# A nanobody against a Bacillales acetyltransferase

The surface this nanobody covers is mostly helical, with neighboring strand and loop residues and the target's C-terminal end. It mixes lysine and arginine side chains with tyrosines and a few acidic groups. The target is an acetyltransferase from Bacillales, and the binder is a 116-residue nanobody (VHH).

Target sequence: MIIDNLESVKFRAAQRADLNFIAELESAPENAVFIQPWSIQKHELSLSNPDIRYFIIEAVPDDSPVGYIILAGLCSPHDSLELTRIVISRKGGGYGTAAFRLLKKWAFENVSANRLWLDVKTHNERAIYLYKKMGFTLEGTLRDCIKSGDTYESLHIMSLLRSEYD

Starting binder: EVKLVESGGGLVQPGGSLRLSCAASGSISSLNTVGWYRQTPGKQRDLVADIFKDGSTYYGDSVKGRFTISRDNTKNTVYLQMNSLKPEDTAVYYCYGETVKGNEYWGQGTQVTVSS

A model of the two together, with the target as the first chain:
């Protein structure tokens, strides 16, 4: 019996050299339907912002990049962190689940946040399922907050509290 | 520590019903997700149904509308009501639980066979 007490991924702080990987991954058709790609310039500004943290998600043990994470709110006086983005380049390998487990540990144990939150398009049923499975609770819905062509889309706000993690 | 034990499997004719139970040792309320997966020989385990701490549910496409998951925290038990059973529902059914931290718990499995 193999006991797997180690996650299949690790986090590395992103550097400017990683931005081509990030931009390419955001622009992939399967991701663009759910997220709006940022320009390289926007990523550069964000990378230098002390309120924002970029991680590269690397597979263990070969250290190949399999995704990235953007968090905001490191300077928040309310101990509230936003998961701004999480994108996985290789679907189906359990990397998303492993990354979320590490992220929760980092947010609540290392940063000592009280709240980790995100938004998600209401039609993104798979992401909503994943976030519920990771322990996130629906707080509310921002109705018609995004204009998309001739239609409008809504966002769910979901969060996980330290008291639920502990 | 949570230990999960399934019961209620068996042989049933097509169109019939079965109710699976999953008894937990330890508090089921400590689990963010409890649910059922199933496995046929040579295939990976497929999601059947999850129920979350907030009471919301999620079903695999092949069982939606026919199966209902529920939990009873006072009895420390999760149920799967299976109606309108088909031969393709034949599988070993596993009870599953996961904490917010990601600790996974699996039952030993119970066989469900749908056959004339």
């Amino acid at each position: 019996m193999i006991i797997d007490n180690l996650e299949s991924v690790k986090f590395r702080a992103a550097q400017r050299a990683d931005l081509n990987f990030i931009a390419e991954l955001e622009s992939a058709p399967e991701n663009a339907v759910f997220i709006q790609p940022w320009s390289i310039q926007k990523h550069e500004l964000s990378l230098s912002n002390p309120d924002i943290r970029y991680f590269i998600i690397e597979a263990v043990p070969d250290d190949s990049p399999v995704g990235y994470i953007i968090l905001a709110g490191l300077c928040s006086p309310h101990d509230s962190l936003e998961l701004t983005r999480i994108v996985i380049s290789r679907k189906g390998g359990g990397y998303g689940t492993a990354a979320f487990r590490l992220l929760k540990k980092w947010a609540f144990e290392n940063v000592s946040a009280n709240r980790l939150w995100l938004d998600v398009k209401t039609h993104n049923e798979r992401a909503i399922y994943l976030y519920k499975k990771m322990g996130f609770t629906l707080e509310g819905t921002l109705r018609d907050c995004i204009k998309s062509g001739d239609t409008y889309e809504s966002l769910h706000i979901m969060s996980l509290l330290r008291s639920e993690y502990d | 520590e949570v230990k999960l034990v399934e019961s209620g499997g068996g042989l049933v004719q097509p169109g019939g019903s079965l109710r699976l139970s999953c008894a937990a040792s330890g508090s089921i309320s400590s689990l963010n997700t409890v649910g059922w997966y199933r496995q046929t020989p040579g295939k990976q385990r497929d999601l059947v149904a999850d129920i979350f701490k907030d009471g919301s549910t999620y079903y695999g496409d092949s069982v939606k509308g026919r199966f209902t998951i529920s939990r009873d925290n006072t009895k420390n038990t999760v149920y799967l009501q299976m109606n309108s059973l088909k031969p393709e529902d034949t599988a070993v059914y596993y009870c599953y639980g996961e904490t917010v931290k990601g600790n996974e718990y699996w039952g030993q499995g119970t066989q469900v066979t749908v056959s004339s």

Residues are numbered sequentially along each chain, not by an antibody scheme. Every structure and outcome here is computed by comparing predicted complexes, and none is measured. Each step makes one or two swaps in the template, meaning the best binder so far, and is judged against it.

## CDR2 and CDR3

Step 1. We need a binder at least as good as the template. Does Phe52→Trp/Glu104→Tyr clear that bar?

Result: No, it is predicted to fall far short. In the template, CDR2's Phe52 rests against the target's Tyr129, Lys132 and Lys133, while CDR3's Glu104 forms a salt bridge with target Arg101. The variant cannot be placed reliably, so its contacts are unknown and neither swap can be singled out.

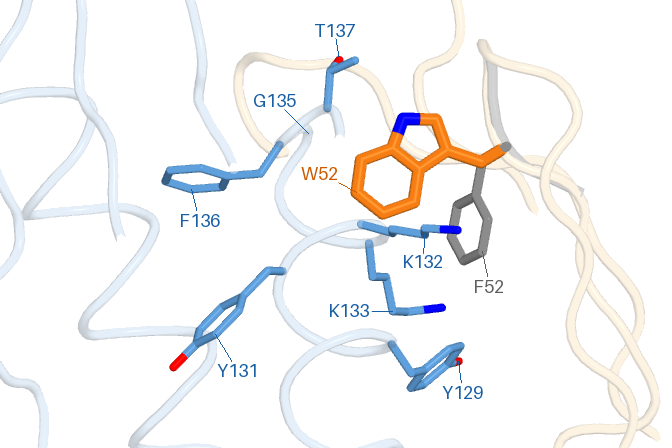
Phe52→Trp near target Tyr129, Lys132 and Lys133, with the variant laid onto the template's pose; the old side chain is gray, the new one orange and the target's residues blue. Only one of the repeated predictions is pictured each time, with dashes for its possible hydrogen bonds; the description keeps to bonds found in a majority of the models.

Step 2. Which word fits the binding of Lys101→Arg: stronger or weaker?

Result: Neither; it is modelled as about equal. The binder's Lys101, in CDR3, lies against target Tyr165. Arginine keeps that contact, hydrogen-bonds to the Tyr165 backbone and adds salt bridges to target Glu109 and Asp166. Exposed ion pairs may repay little more than the cost of shedding water. The template keeps lysine.

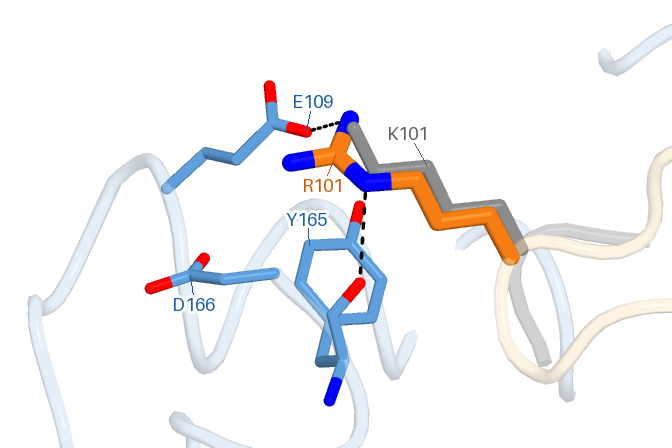
Lys101→Arg with target Glu109, Tyr165 and Asp166.

Step 3. Is the Glu104→Trp variant a poorer binder than the template?

Result: No, it is predicted to be equivalent. Tryptophan trades the salt bridge with target Arg101 for packing against it, a common partnership for an aromatic ring. The binder's Thr33 gains a hydrogen bond to the target's Lys133 backbone, and its Tyr96 gains one to Arg101. The salt bridge appears replaceable, though the template stays unchanged.

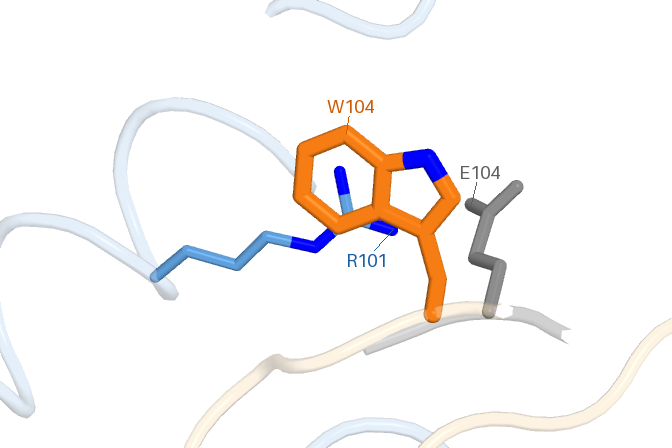
Glu104→Trp with target Arg101.

Step 4. What is the binding outcome of Asp54→Tyr/Tyr96→Glu?

Result: A predicted reduction. CDR2 position 54 moves from grazing target Lys132 to grazing Thr137 and Glu164. In CDR3, Glu96 turns a faint contact with target Lys133 into a salt bridge, and the binder's Thr33 and Glu98 also engage that lysine. Meanwhile, the binder's Ser56 loses its hydrogen bond to Lys132. The new contacts do not explain the decline, though crowding acids around one lysine may be costly.

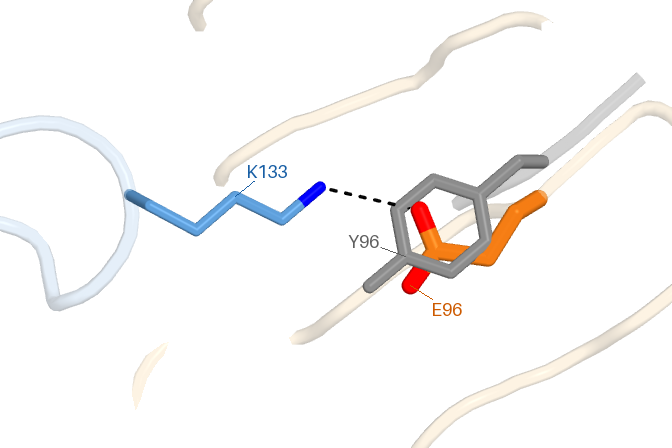
Tyr96→Glu with target Lys133.

Step 5. Does Gly102→Ala disrupt association with the target?

Result: Yes, modelled association is weakened. CDR3's Gly102 only brushes target Arg101, whereas alanine packs against it. Added contact does not account for a loss; perhaps the methyl group restricts the loop without offering any polar bond in return.

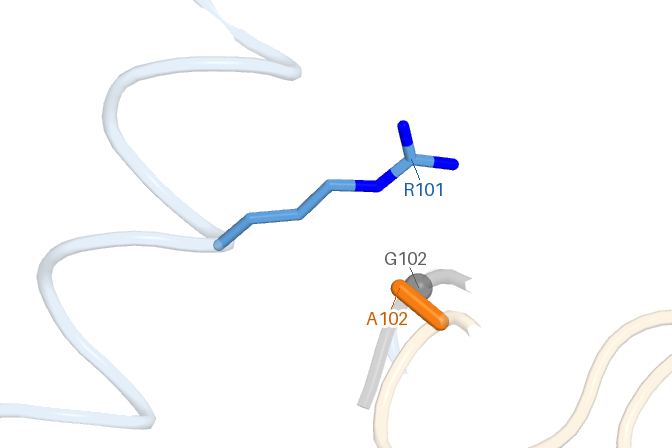
Gly102→Ala with target Arg101.

Step 6. Does Gly102→Phe leave binding intact?

Result: No, it is predicted to impair binding severely. Glycine's light contact with target Arg101 gives way to a complex too uncertain to read. Together with alanine, this suggests that purely nonpolar side chains suit position 102 poorly.

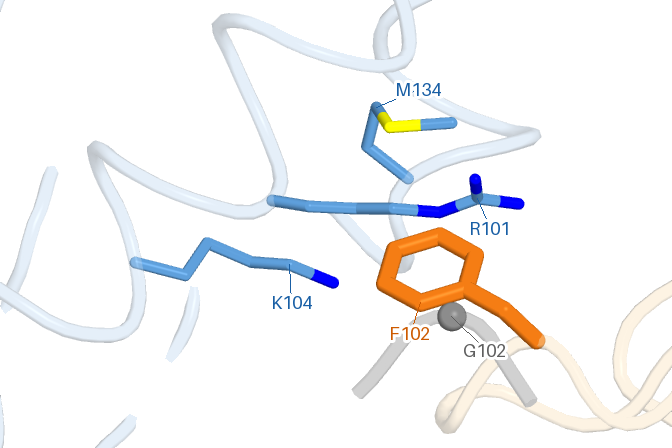
Gly102→Phe near target Arg101, Lys104 and Met134.

## Around the target's Tyr129–Lys133 helix

Step 7. Does Asn32→Asp/Phe52→Leu at least match the template?

Result: No, its predicted binding is far below that mark. CDR1's Asn32 hydrogen-bonds to the backbone of target Lys132 and Lys133. Aspartate cannot donate such bonds to carbonyl oxygens, and leucine lacks the flat ring that Phe52 lays against this helix. Either could matter, but no dependable pose emerges to separate them.

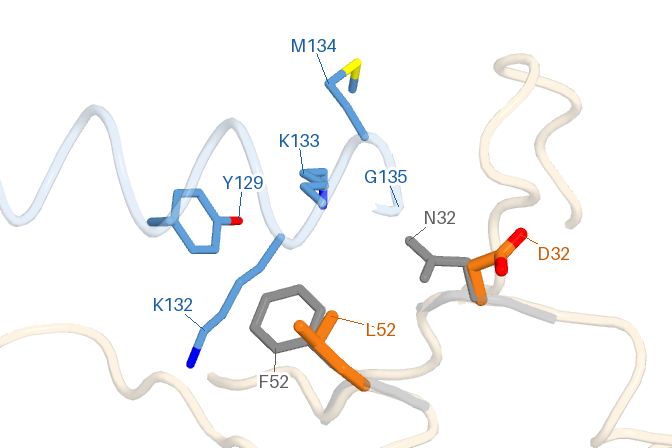
Asn32→Asp/Phe52→Leu near target Tyr129, Lys132 and Lys133, with the variant laid onto the template's pose.

Step 8. Is binding stronger or weaker with Phe52→Gly/Tyr58→Pro?

Result: Much weaker, by prediction. Both CDR2 rings originally press against target Tyr129, and the variant has no credible placement without them. Lost packing is a likely cause, although glycine and proline could also distort the binder's backbone.

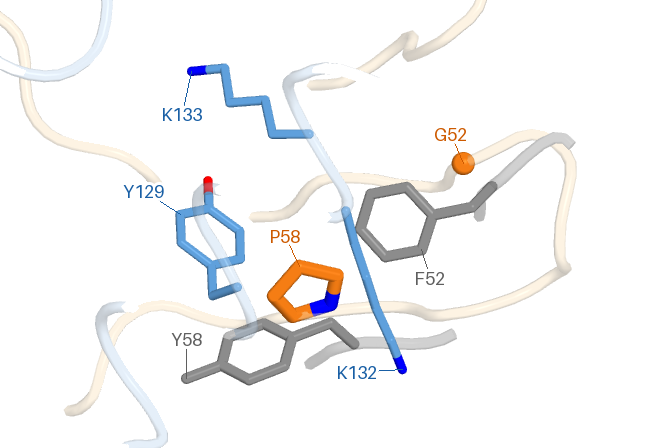
Phe52→Gly/Tyr58→Pro near target Tyr129, Lys132 and Lys133.

Step 9. Does Asn32→Ala make a poorer binder?

Result: No, it makes a better one in the model. Alanine gives up the hydrogen bonds to the target backbone and only skims residues Lys132 through Gly135, while the binder's neighboring Thr33 now packs against Lys133. A small, neutral side chain may let CDR1 settle more comfortably. This single swap is carried into the template.

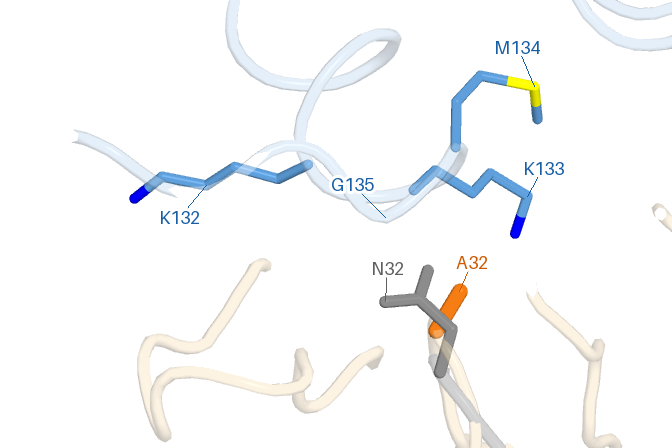
Asn32→Ala with target Lys132, Lys133, Met134 and Gly135.

Step 10. What does Asp50→Asn/Val100→His do to binding?

Result: A large predicted reduction. CDR2's Asp50 hydrogen-bonds to target Tyr129 and pairs with Lys133. CDR3's Val100 nestles against target Leu160, Glu164 and Tyr165, with its backbone bonded to Lys104. The swaps remove a charge at one site and put a larger, polar ring at the other. The variant's position is too uncertain to apportion blame.

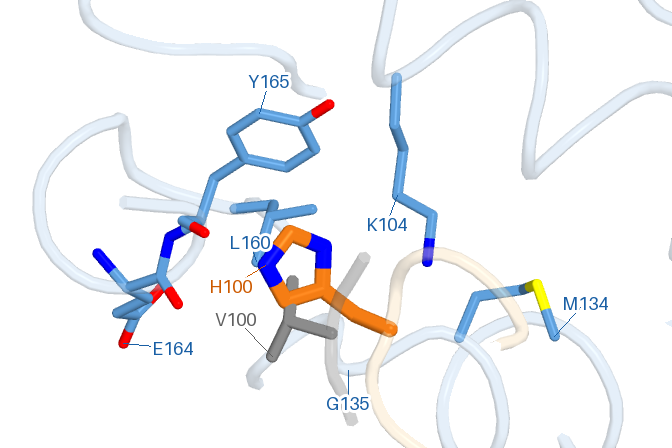
Val100→His near target Lys104, Leu160, Glu164 and Tyr165, with the variant laid onto the template's pose.

## Near target Arg101 and the C-terminus

Step 11. Is association disrupted by Ser30→Arg/Glu98→Met?

Result: No, computed association is promoted. In CDR1, Ser30 has no lasting target contact, whereas arginine reaches the backbone of target Asp166. In CDR3, Met98 abandons glutamate's salt bridge with target Arg101 and lies against Lys133 and Met134, plausibly suiting their nonpolar portions. The binder's Tyr96 also packs against Lys133, and its Gly102 backbone bonds to Arg101. The swaps share the credit and both join the template.

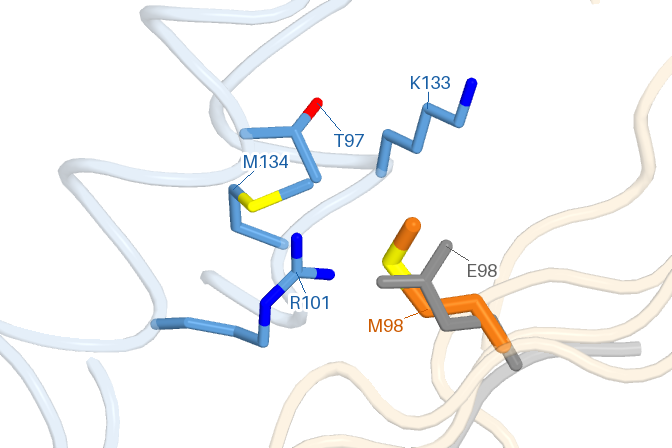
Glu98→Met with target Arg101, Lys133 and Met134.

Step 12. Does binding survive Gly102→Gln/Asn103→Asp?

Result: Yes, and it is predicted to improve. The binder's Gln102 keeps glycine's backbone bond to target Arg101. It adds hydrogen bonds to the target's Thr97 and Arg101 backbones and to Lys104, and packs against Arg101, Lys104 and Met134. The binder's Asp103 just grazes Arg101, where asparagine had no steady contact. These gains come despite the binder's Met98 leaving Met134 and its Glu104 losing the Arg101 salt bridge.

Unlike alanine and phenylalanine, glutamine offers a flexible stem with a polar tip, which may be what this site needs. However, the template has changed since those steps, and glutamine is not tested alone. Both swaps are kept.

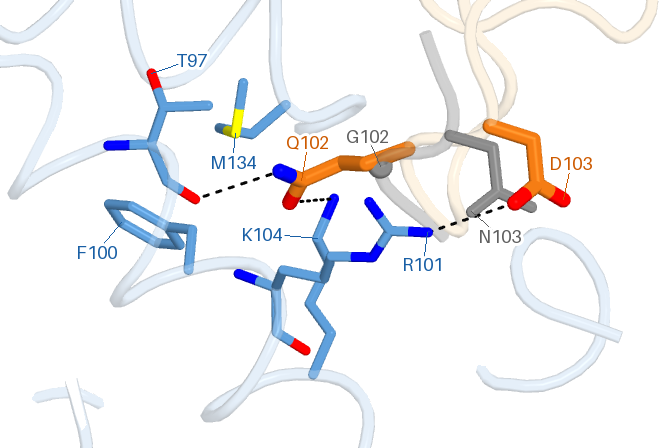
Gly102→Gln/Asn103→Asp with target Thr97, Arg101, Lys104 and Met134.

## The face against Tyr129, Lys132 and Lys133

Step 13. With the template as the bar, does Asp50→Pro/Phe52→Trp clear it?

Result: No, it is expected to fall far short. Tryptophan retains Phe52's three target partners, but proline loses Asp50's hydrogen bond and packing with Tyr129. The binder's framework residues Tyr37 and Leu47 let go of Lys133 and Tyr129, respectively, and its Thr33 exchanges packing on Lys133 for a bond to that residue's backbone. The losses point toward proline without clearing tryptophan.

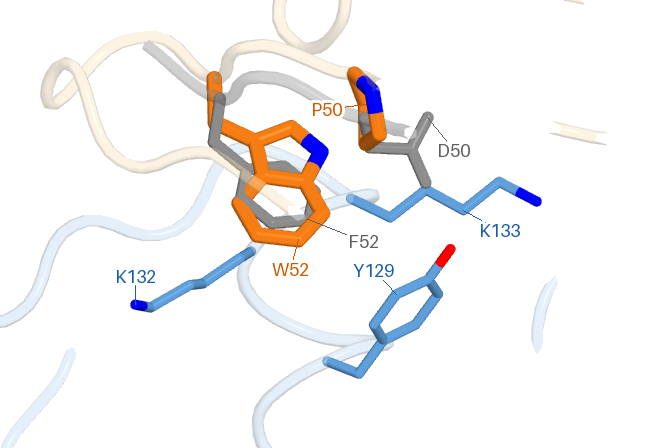
Asp50→Pro/Phe52→Trp with target Tyr129, Lys132 and Lys133.

Step 14. Stronger or weaker: which describes Asp50→Ile/Lys53→His?

Result: Far weaker, as modelled. Isoleucine cannot make Asp50's hydrogen bond and hardly reaches target Tyr129. The template's Lys53, in CDR2, packs against target Gly135, bonds to its backbone and forms a salt bridge with Glu164. The shorter histidine merely brushes Thr137 and Glu164. The binder's Tyr37 also loses its bond to Lys133, so several polar links disappear together.

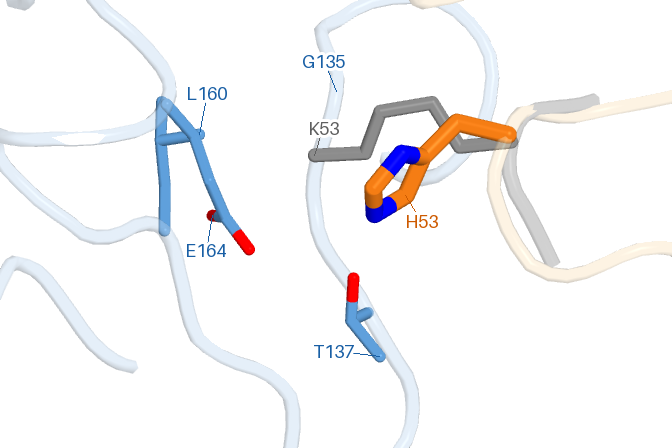
Lys53→His with target Gly135, Thr137 and Glu164.

Step 15. Is Thr33→Ser/Asp50→Glu a poorer binder than the template?

Result: No, an equivalent one by prediction. Serine gives up most of Thr33's contact with target Lys133. Glutamate preserves Asp50's interactions with Tyr129 and forms a salt bridge with Lys133, while the binder's Lys53 gains a bond to target Thr137. Gains and losses may cancel, and position 50 seems to tolerate either acid. The template is unchanged.

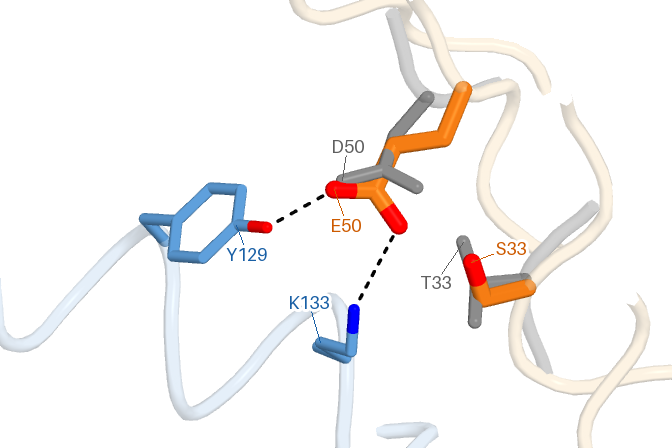
Thr33→Ser/Asp50→Glu with target Tyr129 and Lys133.

Step 16. What is the outcome for binding of Ala32→Glu/Met98→Arg?

Result: A steep predicted reduction, with no trustworthy pose. Ala32 sits lightly by the target's Lys132–Gly135 stretch, and Met98 rests against Lys133. Glutamate may bring unwanted charge and bulk near backbone carbonyls, while arginine may repel the lysine. Neither explanation is tested separately.

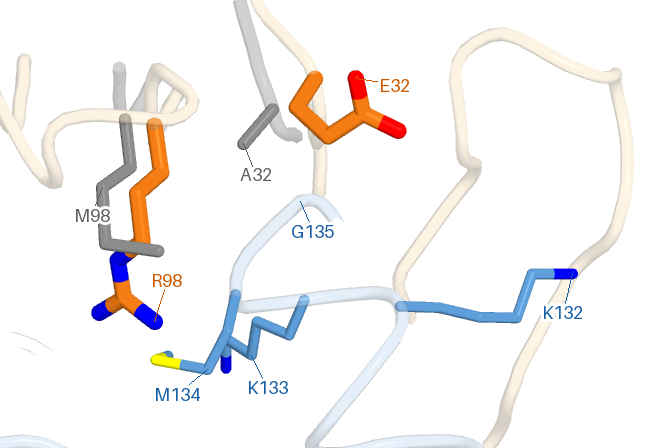
Ala32→Glu/Met98→Arg near target Lys132, Lys133, Met134 and Gly135.

Step 17. Does Phe52→Gln/Glu104→Asp disrupt association?

Result: Yes, modelled association is badly disrupted, and the binder adopts a different pose. Gln52 still touches target Tyr129 and Lys133 and bonds to the Tyr129 backbone, but loses phenylalanine's packing with Lys132. The binder's Asp104 forms a salt bridge with target Arg101, where Glu104 no longer had a steady contact. The shift suggests that Phe52 helps set the binder's orientation, though the swaps act together.

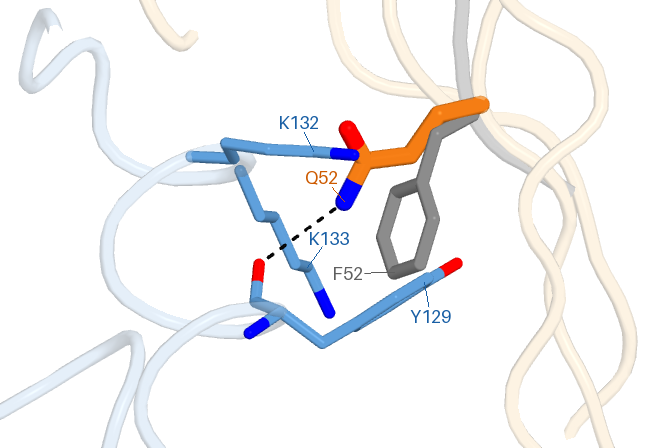
Phe52→Gln with target Tyr129, Lys132 and Lys133, with the old binder laid onto the new pose.

Step 18. Does Asp54→Glu/Tyr96→Arg leave binding intact?

Result: No, it impairs predicted binding. Glutamate extends Asp54's faint contact with target Lys132 into a salt bridge. Arginine, however, puts positive charge close to target Lys133, which Tyr96 only brushed, and the binder's Thr33 and Tyr37 both lose their hold on that lysine. Repulsion plausibly outweighs the new ion pair.

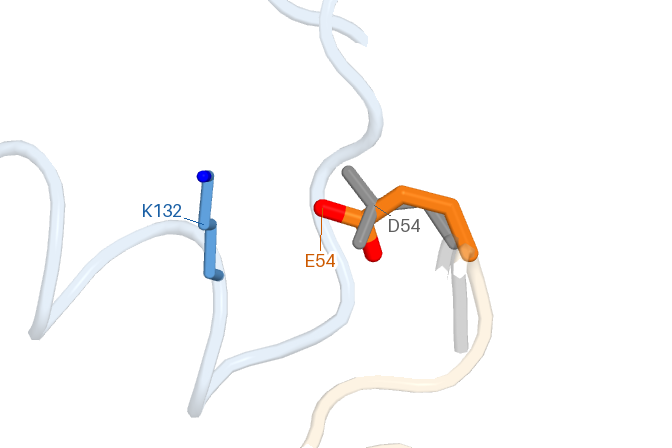
Asp54→Glu with target Lys132.

## The whole interface

The best design is the template from step 12, carrying Ser30→Arg/Asn32→Ala/Glu98→Met/Gly102→Gln/Asn103→Asp. It is predicted to bind far better than the starting nanobody, and its interface is modelled with confidence.

Final binder: EVKLVESGGGLVQPGGSLRLSCAASGSISRLATVGWYRQTPGKQRDLVADIFKDGSTYYGDSVKGRFTISRDNTKNTVYLQMNSLKPEDTAVYYCYGMTVKQDEYWGQGTQVTVSS

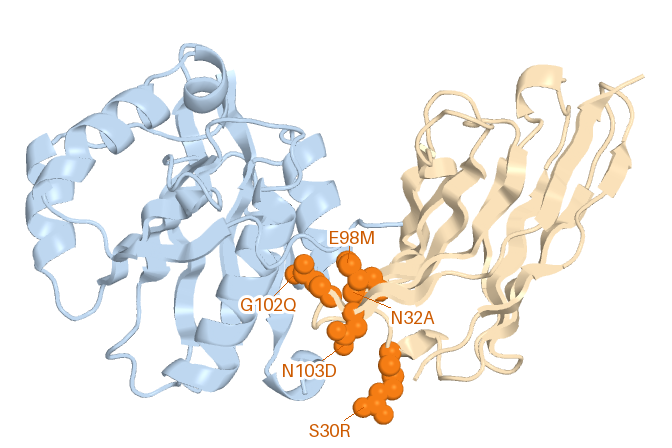
The final complex, with the target pale blue, the binder pale orange and side chains that differ from the start as orange spheres.

At the target's Tyr129–Lys133 helix, the predictions favor keeping the binder's Phe52 and Tyr58 as aromatic packing partners and an acid at position 50, supported by Tyr37, Leu47 and Ser56. Every variant that replaces Phe52 does much worse, although each also carries a second swap. Small, neutral Ala32 is preferred to asparagine, with Thr33 and Met98 resting against target Lys133.

Toward the target's C-terminus, the favored design uses the long, positive Lys53 to reach Gly135 and Glu164, the compact, nonpolar Val100 against Leu160 and Tyr165, and lysine or arginine at binder position 101. Beside target Arg101 and Lys104, it uses Gln102 for both packing and hydrogen bonding. Arg30 and Asp103 arrive in favorable pairs but are not among the main final contacts.

The predictions argue against purely nonpolar side chains at binder position 102. With less certainty, because those swaps come in pairs, they also disfavor losing the acid at 50, placing an acid at 32, charging position 96 or putting arginine at 98. An extra salt bridge is no guarantee of better predicted binding on this surface, so judge each one by the packing and hydrogen bonds that survive around it.